An isoleucine on a strand of the chemotaxis protein CheW, from an unclassified Bacillus, lay where two loops of the starting nanobody met: CDR2 rested on its side chain and CDR3 hydrogen-bonded to its backbone. All structures and binding outcomes here were computed, and none was measured experimentally. Residues are numbered sequentially along each chain, not by an antibody scheme.

Target: MNSLKYIVFRIGNQDFGVPVSFVISIEKVIDLSDFPQMPKYVKGLTTIRDAVVPVLDMSQILFNRTLETNEDGIIILIDINGSQVGMMVNEAKEILDVPESEVKEIDGLFSQNASYLIGVVRANDTLINLLNPIEMLQNIDGIDEIIEQSRQTVN

Starting nanobody: QVQLQESGGGLVQPGGSLRLSCAASGRTDDDYSMGWFRQAPGKGREFVASIVWEFGITDYTDSVKGRFTISRDNAKNTMYLQMNNLKPEDTATYYCARRDRPYVIVYESDADHWGQGTQVTVSS

Each design mutated the baseline, the best nanobody so far. The first changed I to F at position 57 in CDR2, where isoleucine had nestled among target I7, A92, K93, E94 and I95. Judged against the baseline, it was predicted to bind far more weakly. No reliable pose emerged, perhaps because the ring was too bulky for this patch.

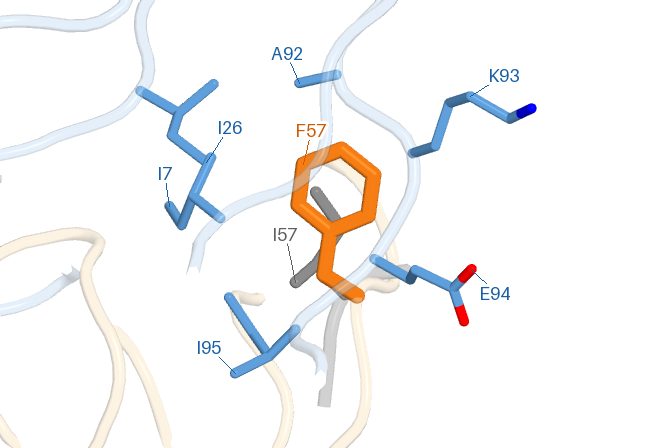
I to F at position 57 near target I7, A92 and I95, with the old side chain gray, the new one orange and target residues blue. These views use one predicted model apiece and draw its polar contacts as dashes; the discussion ignores those that don't recur across predictions.

The next design combined E to Q at position 54, where CDR2 had formed a salt bridge with target K28, and I to Y at position 57. According to the model, binding decreased greatly, again without a dependable pose. The mutations could not be separated, but the result fit a poor tolerance for aromatics at 57.

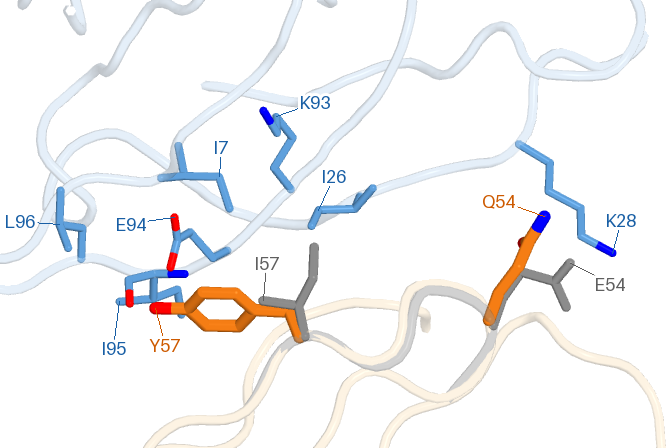
E to Q at position 54 and I to Y at position 57, overlaid on the earlier pose near target I7, K28 and I95.

In CDR3, P to G at position 102 accompanied V to A at position 104. These residues had made backbone hydrogen bonds to target I26 and I24, respectively, and the valine had also touched target V23, S25, I26 and I95. Predicted target engagement was sharply reduced, and the pose was uncertain. Added flexibility, lost nonpolar surface or both may have loosened the backbone pairing.

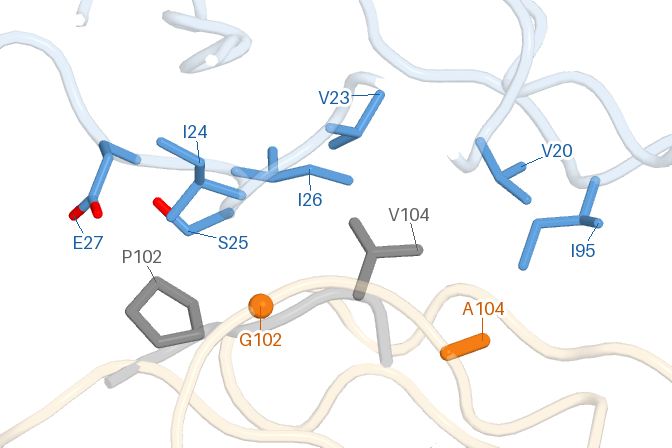
P to G at position 102 and V to A at position 104 near target I24, S25 and I26.

Between those residues, Y to V at position 103 replaced a ring lying against target I24. This conferred diminished predicted binding. The valine reached target V23, I24 and S25, but binder V104 lost its hydrogen bond to target I24, suggesting disturbed pairing.

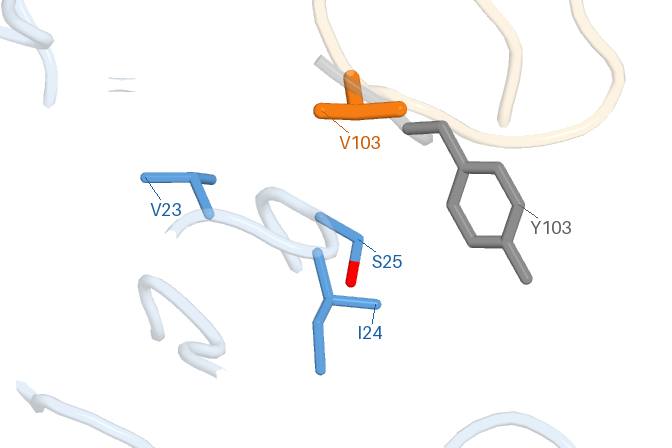
Y to V at position 103 near target V23, I24 and S25.

Y to R at position 103 put a flexible, charged side chain in place of the same ring. In the model, binding decreased greatly. With no credible pose the cause was unclear, although neither replacement had tyrosine's flat surface.

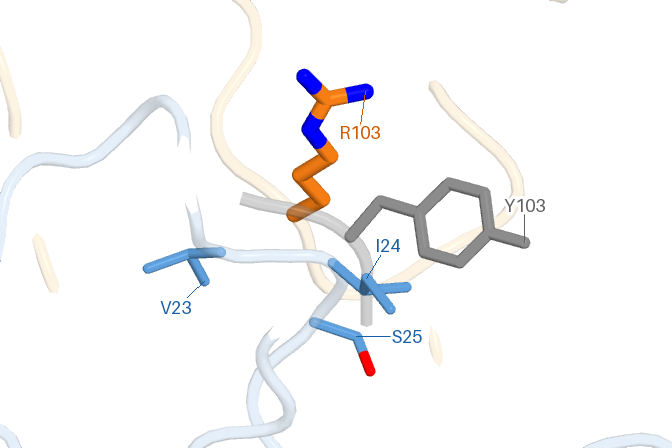
Y to R at position 103 near target V23, I24 and S25.

P to Y at position 102, the backbone partner of target I26, was paired with I to V at position 105, where CDR3 had touched target V20. Predicted engagement was reduced. Binder Y102 lay against target I24, V105 only grazed target I95, and both backbone bonds to the target strand disappeared, implying a displaced loop.

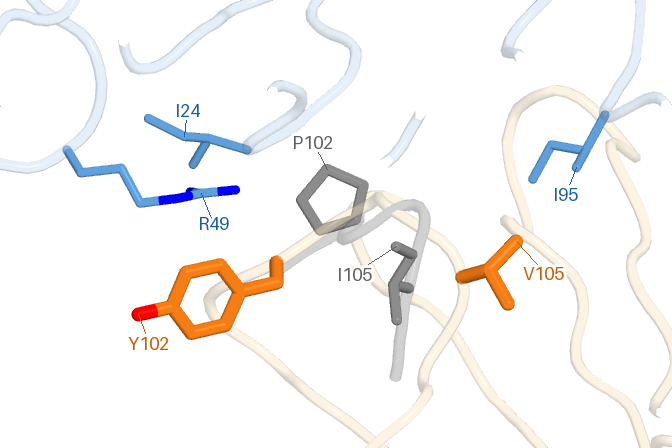
P to Y at position 102 and I to V at position 105 near target I24, R49 and I95, with the old binder overlaid on the new pose.

Another design joined Y to H at position 32, a CDR1 site without persistent target contact, to I to R at position 105, beside target V20. It conferred improved predicted binding and became the baseline. Binder R105 kept the V20 contact and hydrogen-bonded to the backbone of target V23, while H32 still made no steady contact. Arginine's long stem and polar tip plausibly suited this spot, but neither mutation was tested alone.

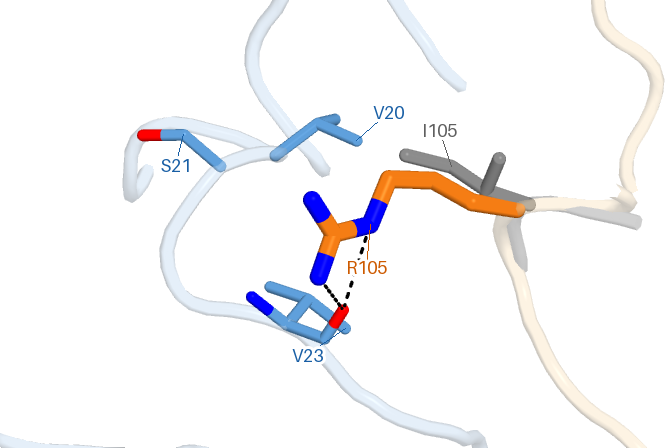
I to R at position 105 near target V20, S21 and V23.

R to F at position 101 replaced a CDR3 arginine that had rested against target R49. According to the model, binding increased, and the mutation was carried forward. The ring spread over target S25, E27, I48 and R49, and binder F55 gained contact with target E27. Broader packing and removal of a like charge were both plausible contributors.

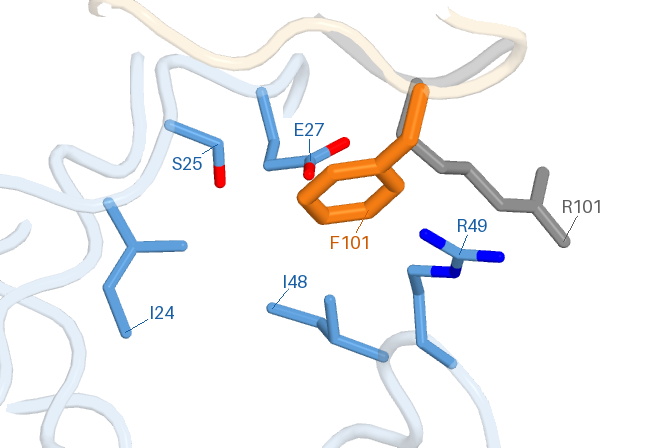
R to F at position 101 near target S25, E27, I48 and R49.

P to V at position 102 altered a residue that now touched target E27 as well as bonding to target I26. Predicted engagement was sharply reduced. Valine retained both interactions and added packing on I26, so the contacts offered no explanation; proline's restraint of the backbone may have mattered.

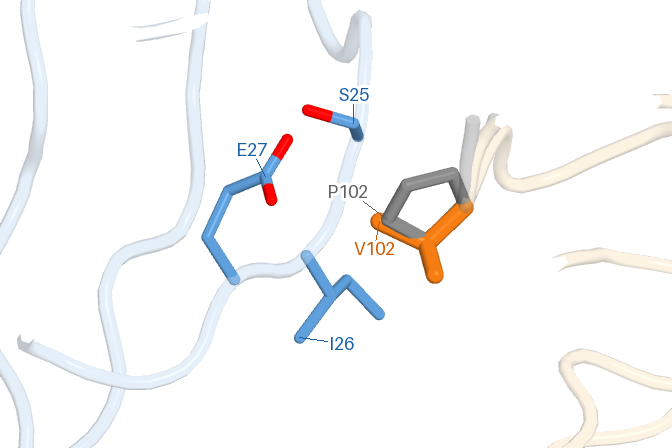
P to V at position 102 near target S25, I26 and E27.

F to Y at position 55, whose CDR2 ring had covered target I26, E27 and I74, came with P to S at position 102, beside target I26 and E27. Against the baseline, the pair conferred diminished predicted binding. Both positions lost contact with E27, although the backbone bond to I26 survived. Either the added hydroxyl at 55 or a looser CDR3 could have been responsible.

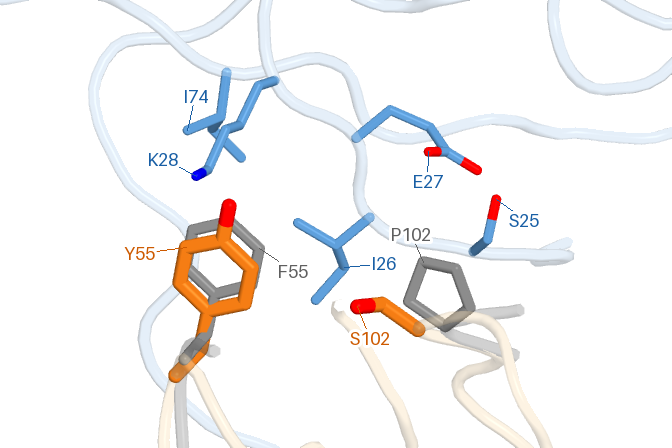
F to Y at position 55 and P to S at position 102 near target I26, E27 and I74.

F to I at position 101 exchanged the ring spanning target S25, E27, I48 and R49 for a branched chain. Modelled binding decreased. Isoleucine touched only R49, and binder P102 lost target E27, suggesting that this surface needed a ring's breadth as well as hydrophobicity.

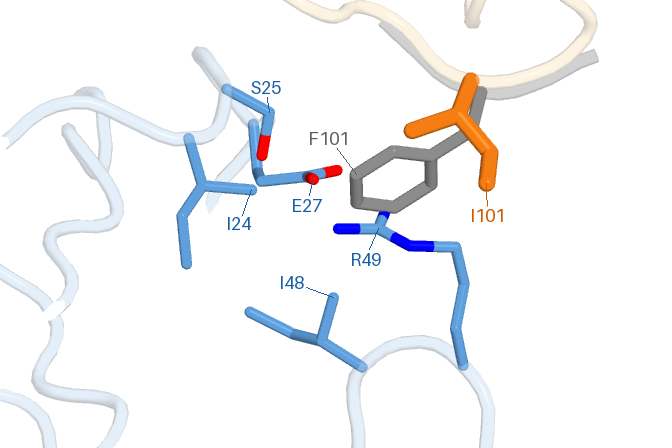
F to I at position 101 near target S25, E27, I48 and R49.

D to L at position 59 replaced a CDR2 aspartate that had touched target I95 and formed a salt bridge with target K5. Predicted engagement was comparable to the baseline, which was retained. Leucine touched both residues, and binder Y60 lost its backbone hydrogen bond to K5. Binder D62 took over the salt bridge and R105 bonded to the backbone of target S21, possibly compensating.

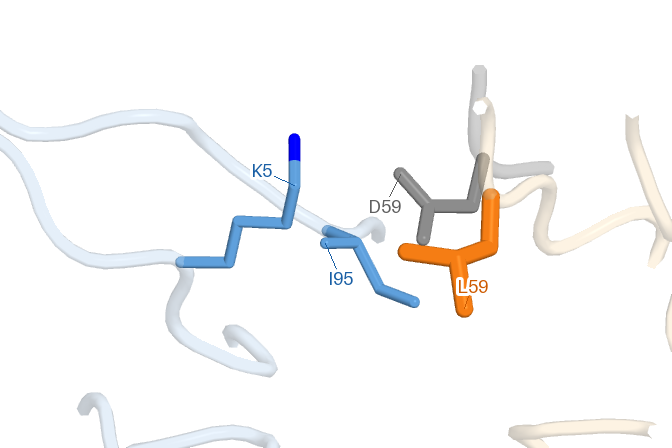
D to L at position 59 near target K5 and I95.

P to V at position 102, beside target I26 and E27, was then combined with Y to M at position 103, where tyrosine had contacted target I24 and now hydrogen-bonded to target R49. The pair conferred greatly diminished predicted binding, with no trustworthy pose. The valine alone had been similarly costly, leaving methionine's share unknown.

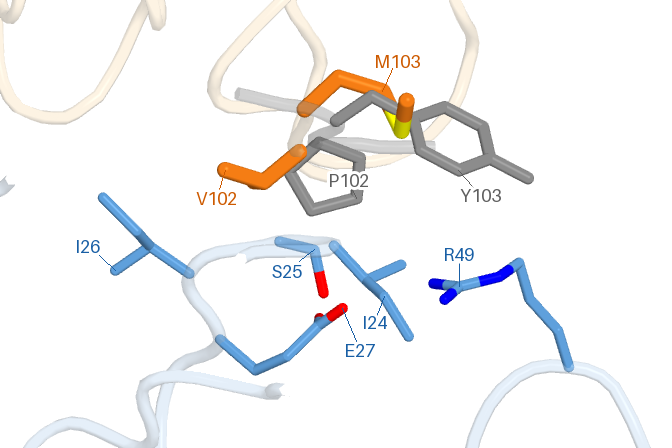
P to V at position 102 and Y to M at position 103 near target I24, I26 and R49.

In CDR2, T to I at position 58, which had only brushed target I95, accompanied D to H at position 59, the salt-bridge partner of target K5. According to the model, binding decreased. Binder I58 still only brushed I95, and the contacts at and around H59 shifted much as with leucine, but binder I57 also lost target E94. That change might explain the difference, though either mutation could have caused it.

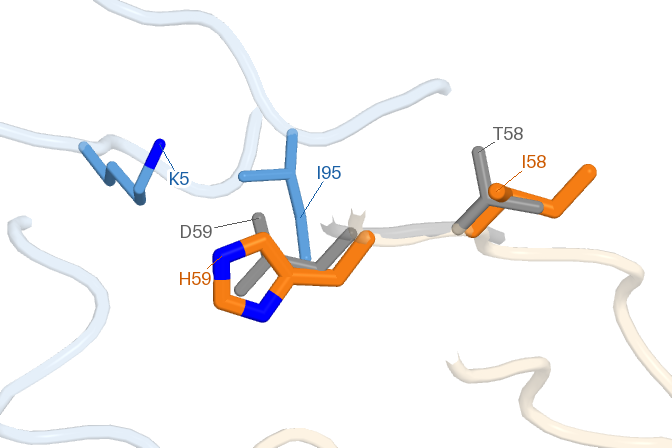
T to I at position 58 and D to H at position 59 near target K5 and I95.

E to R at position 54 reversed the charge in the salt bridge with target K28. Predicted engagement improved, making this design the baseline. Arginine still lay against K28, now with like charges close together. The contacts did not account for the gain, but the salt bridge appeared dispensable.

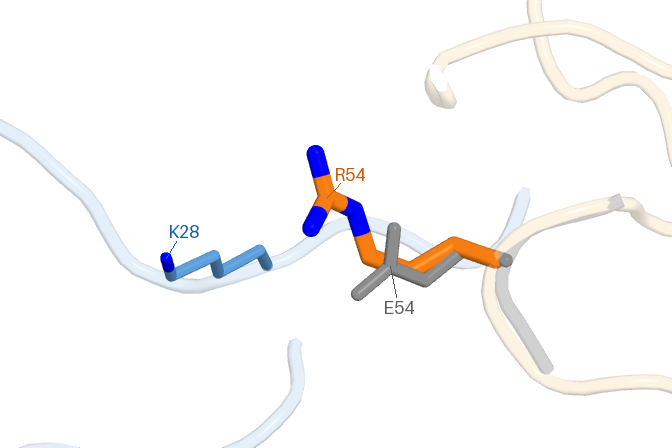
E to R at position 54 near target K28.

F to Y at position 55, by now touching target I26, E27, K28 and I74, was combined with Y to F at position 103, the hydrogen-bond partner of target R49. Against the baseline, predicted binding was greatly diminished. Binder Y55 bonded to the backbone of target K28 but no longer packed on E27 or K28, while F103 touched target I24 and R49 without a hydrogen bond. Binder R105 lost a bond to the target V20 backbone, and binder K65 approached the like-charged target K5. Both hydroxyl changes may have contributed.

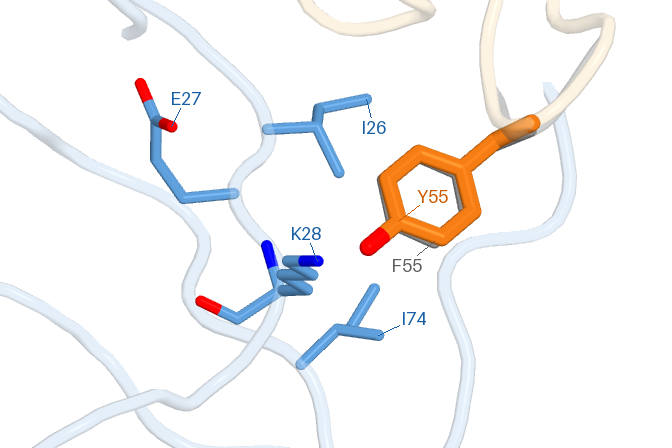
F to Y at position 55 near target I26, E27, K28 and I74.

The best design carried Y to H at position 32, E to R at position 54, R to F at position 101 and I to R at position 105. It had a confidently modelled interface and was predicted to bind far better than the starting nanobody.

Final nanobody: QVQLQESGGGLVQPGGSLRLSCAASGRTDDDHSMGWFRQAPGKGREFVASIVWRFGITDYTDSVKGRFTISRDNAKNTMYLQMNNLKPEDTATYYCARRDFPYVRVYESDADHWGQGTQVTVSS

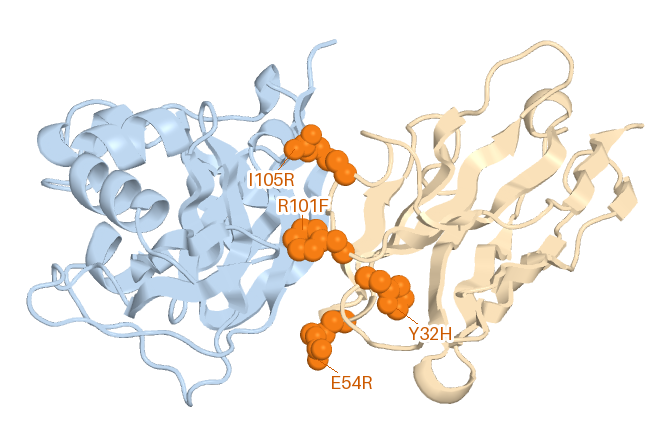
The final complex, with the target pale blue, the binder pale orange and side chains differing from the start as orange spheres.

Overall, the predictions favored a CDR3 paired with the backbone of target I24 and I26 through binder V104 and P102, with Y103 between them reaching target R49. They favored a broad ring at binder 101 over target S25, E27, I48 and R49, and a design whose R105 bonded to the target backbone at V20, S21 and V23. In CDR2, they favored isoleucine at 57 against target I7 and I95, phenylalanine at 55 against target I26 and I74, and arginine over glutamate at 54. Binder 59 accepted aspartate or leucine, so the salt bridges at 54 and 59 seemed less important than packing and backbone pairing. The changes to avoid, on these predictions, were aromatics at 57, any tested replacement of P102 or Y103, and, less certainly because neither was tested alone, tyrosine at 55 and alanine at 104.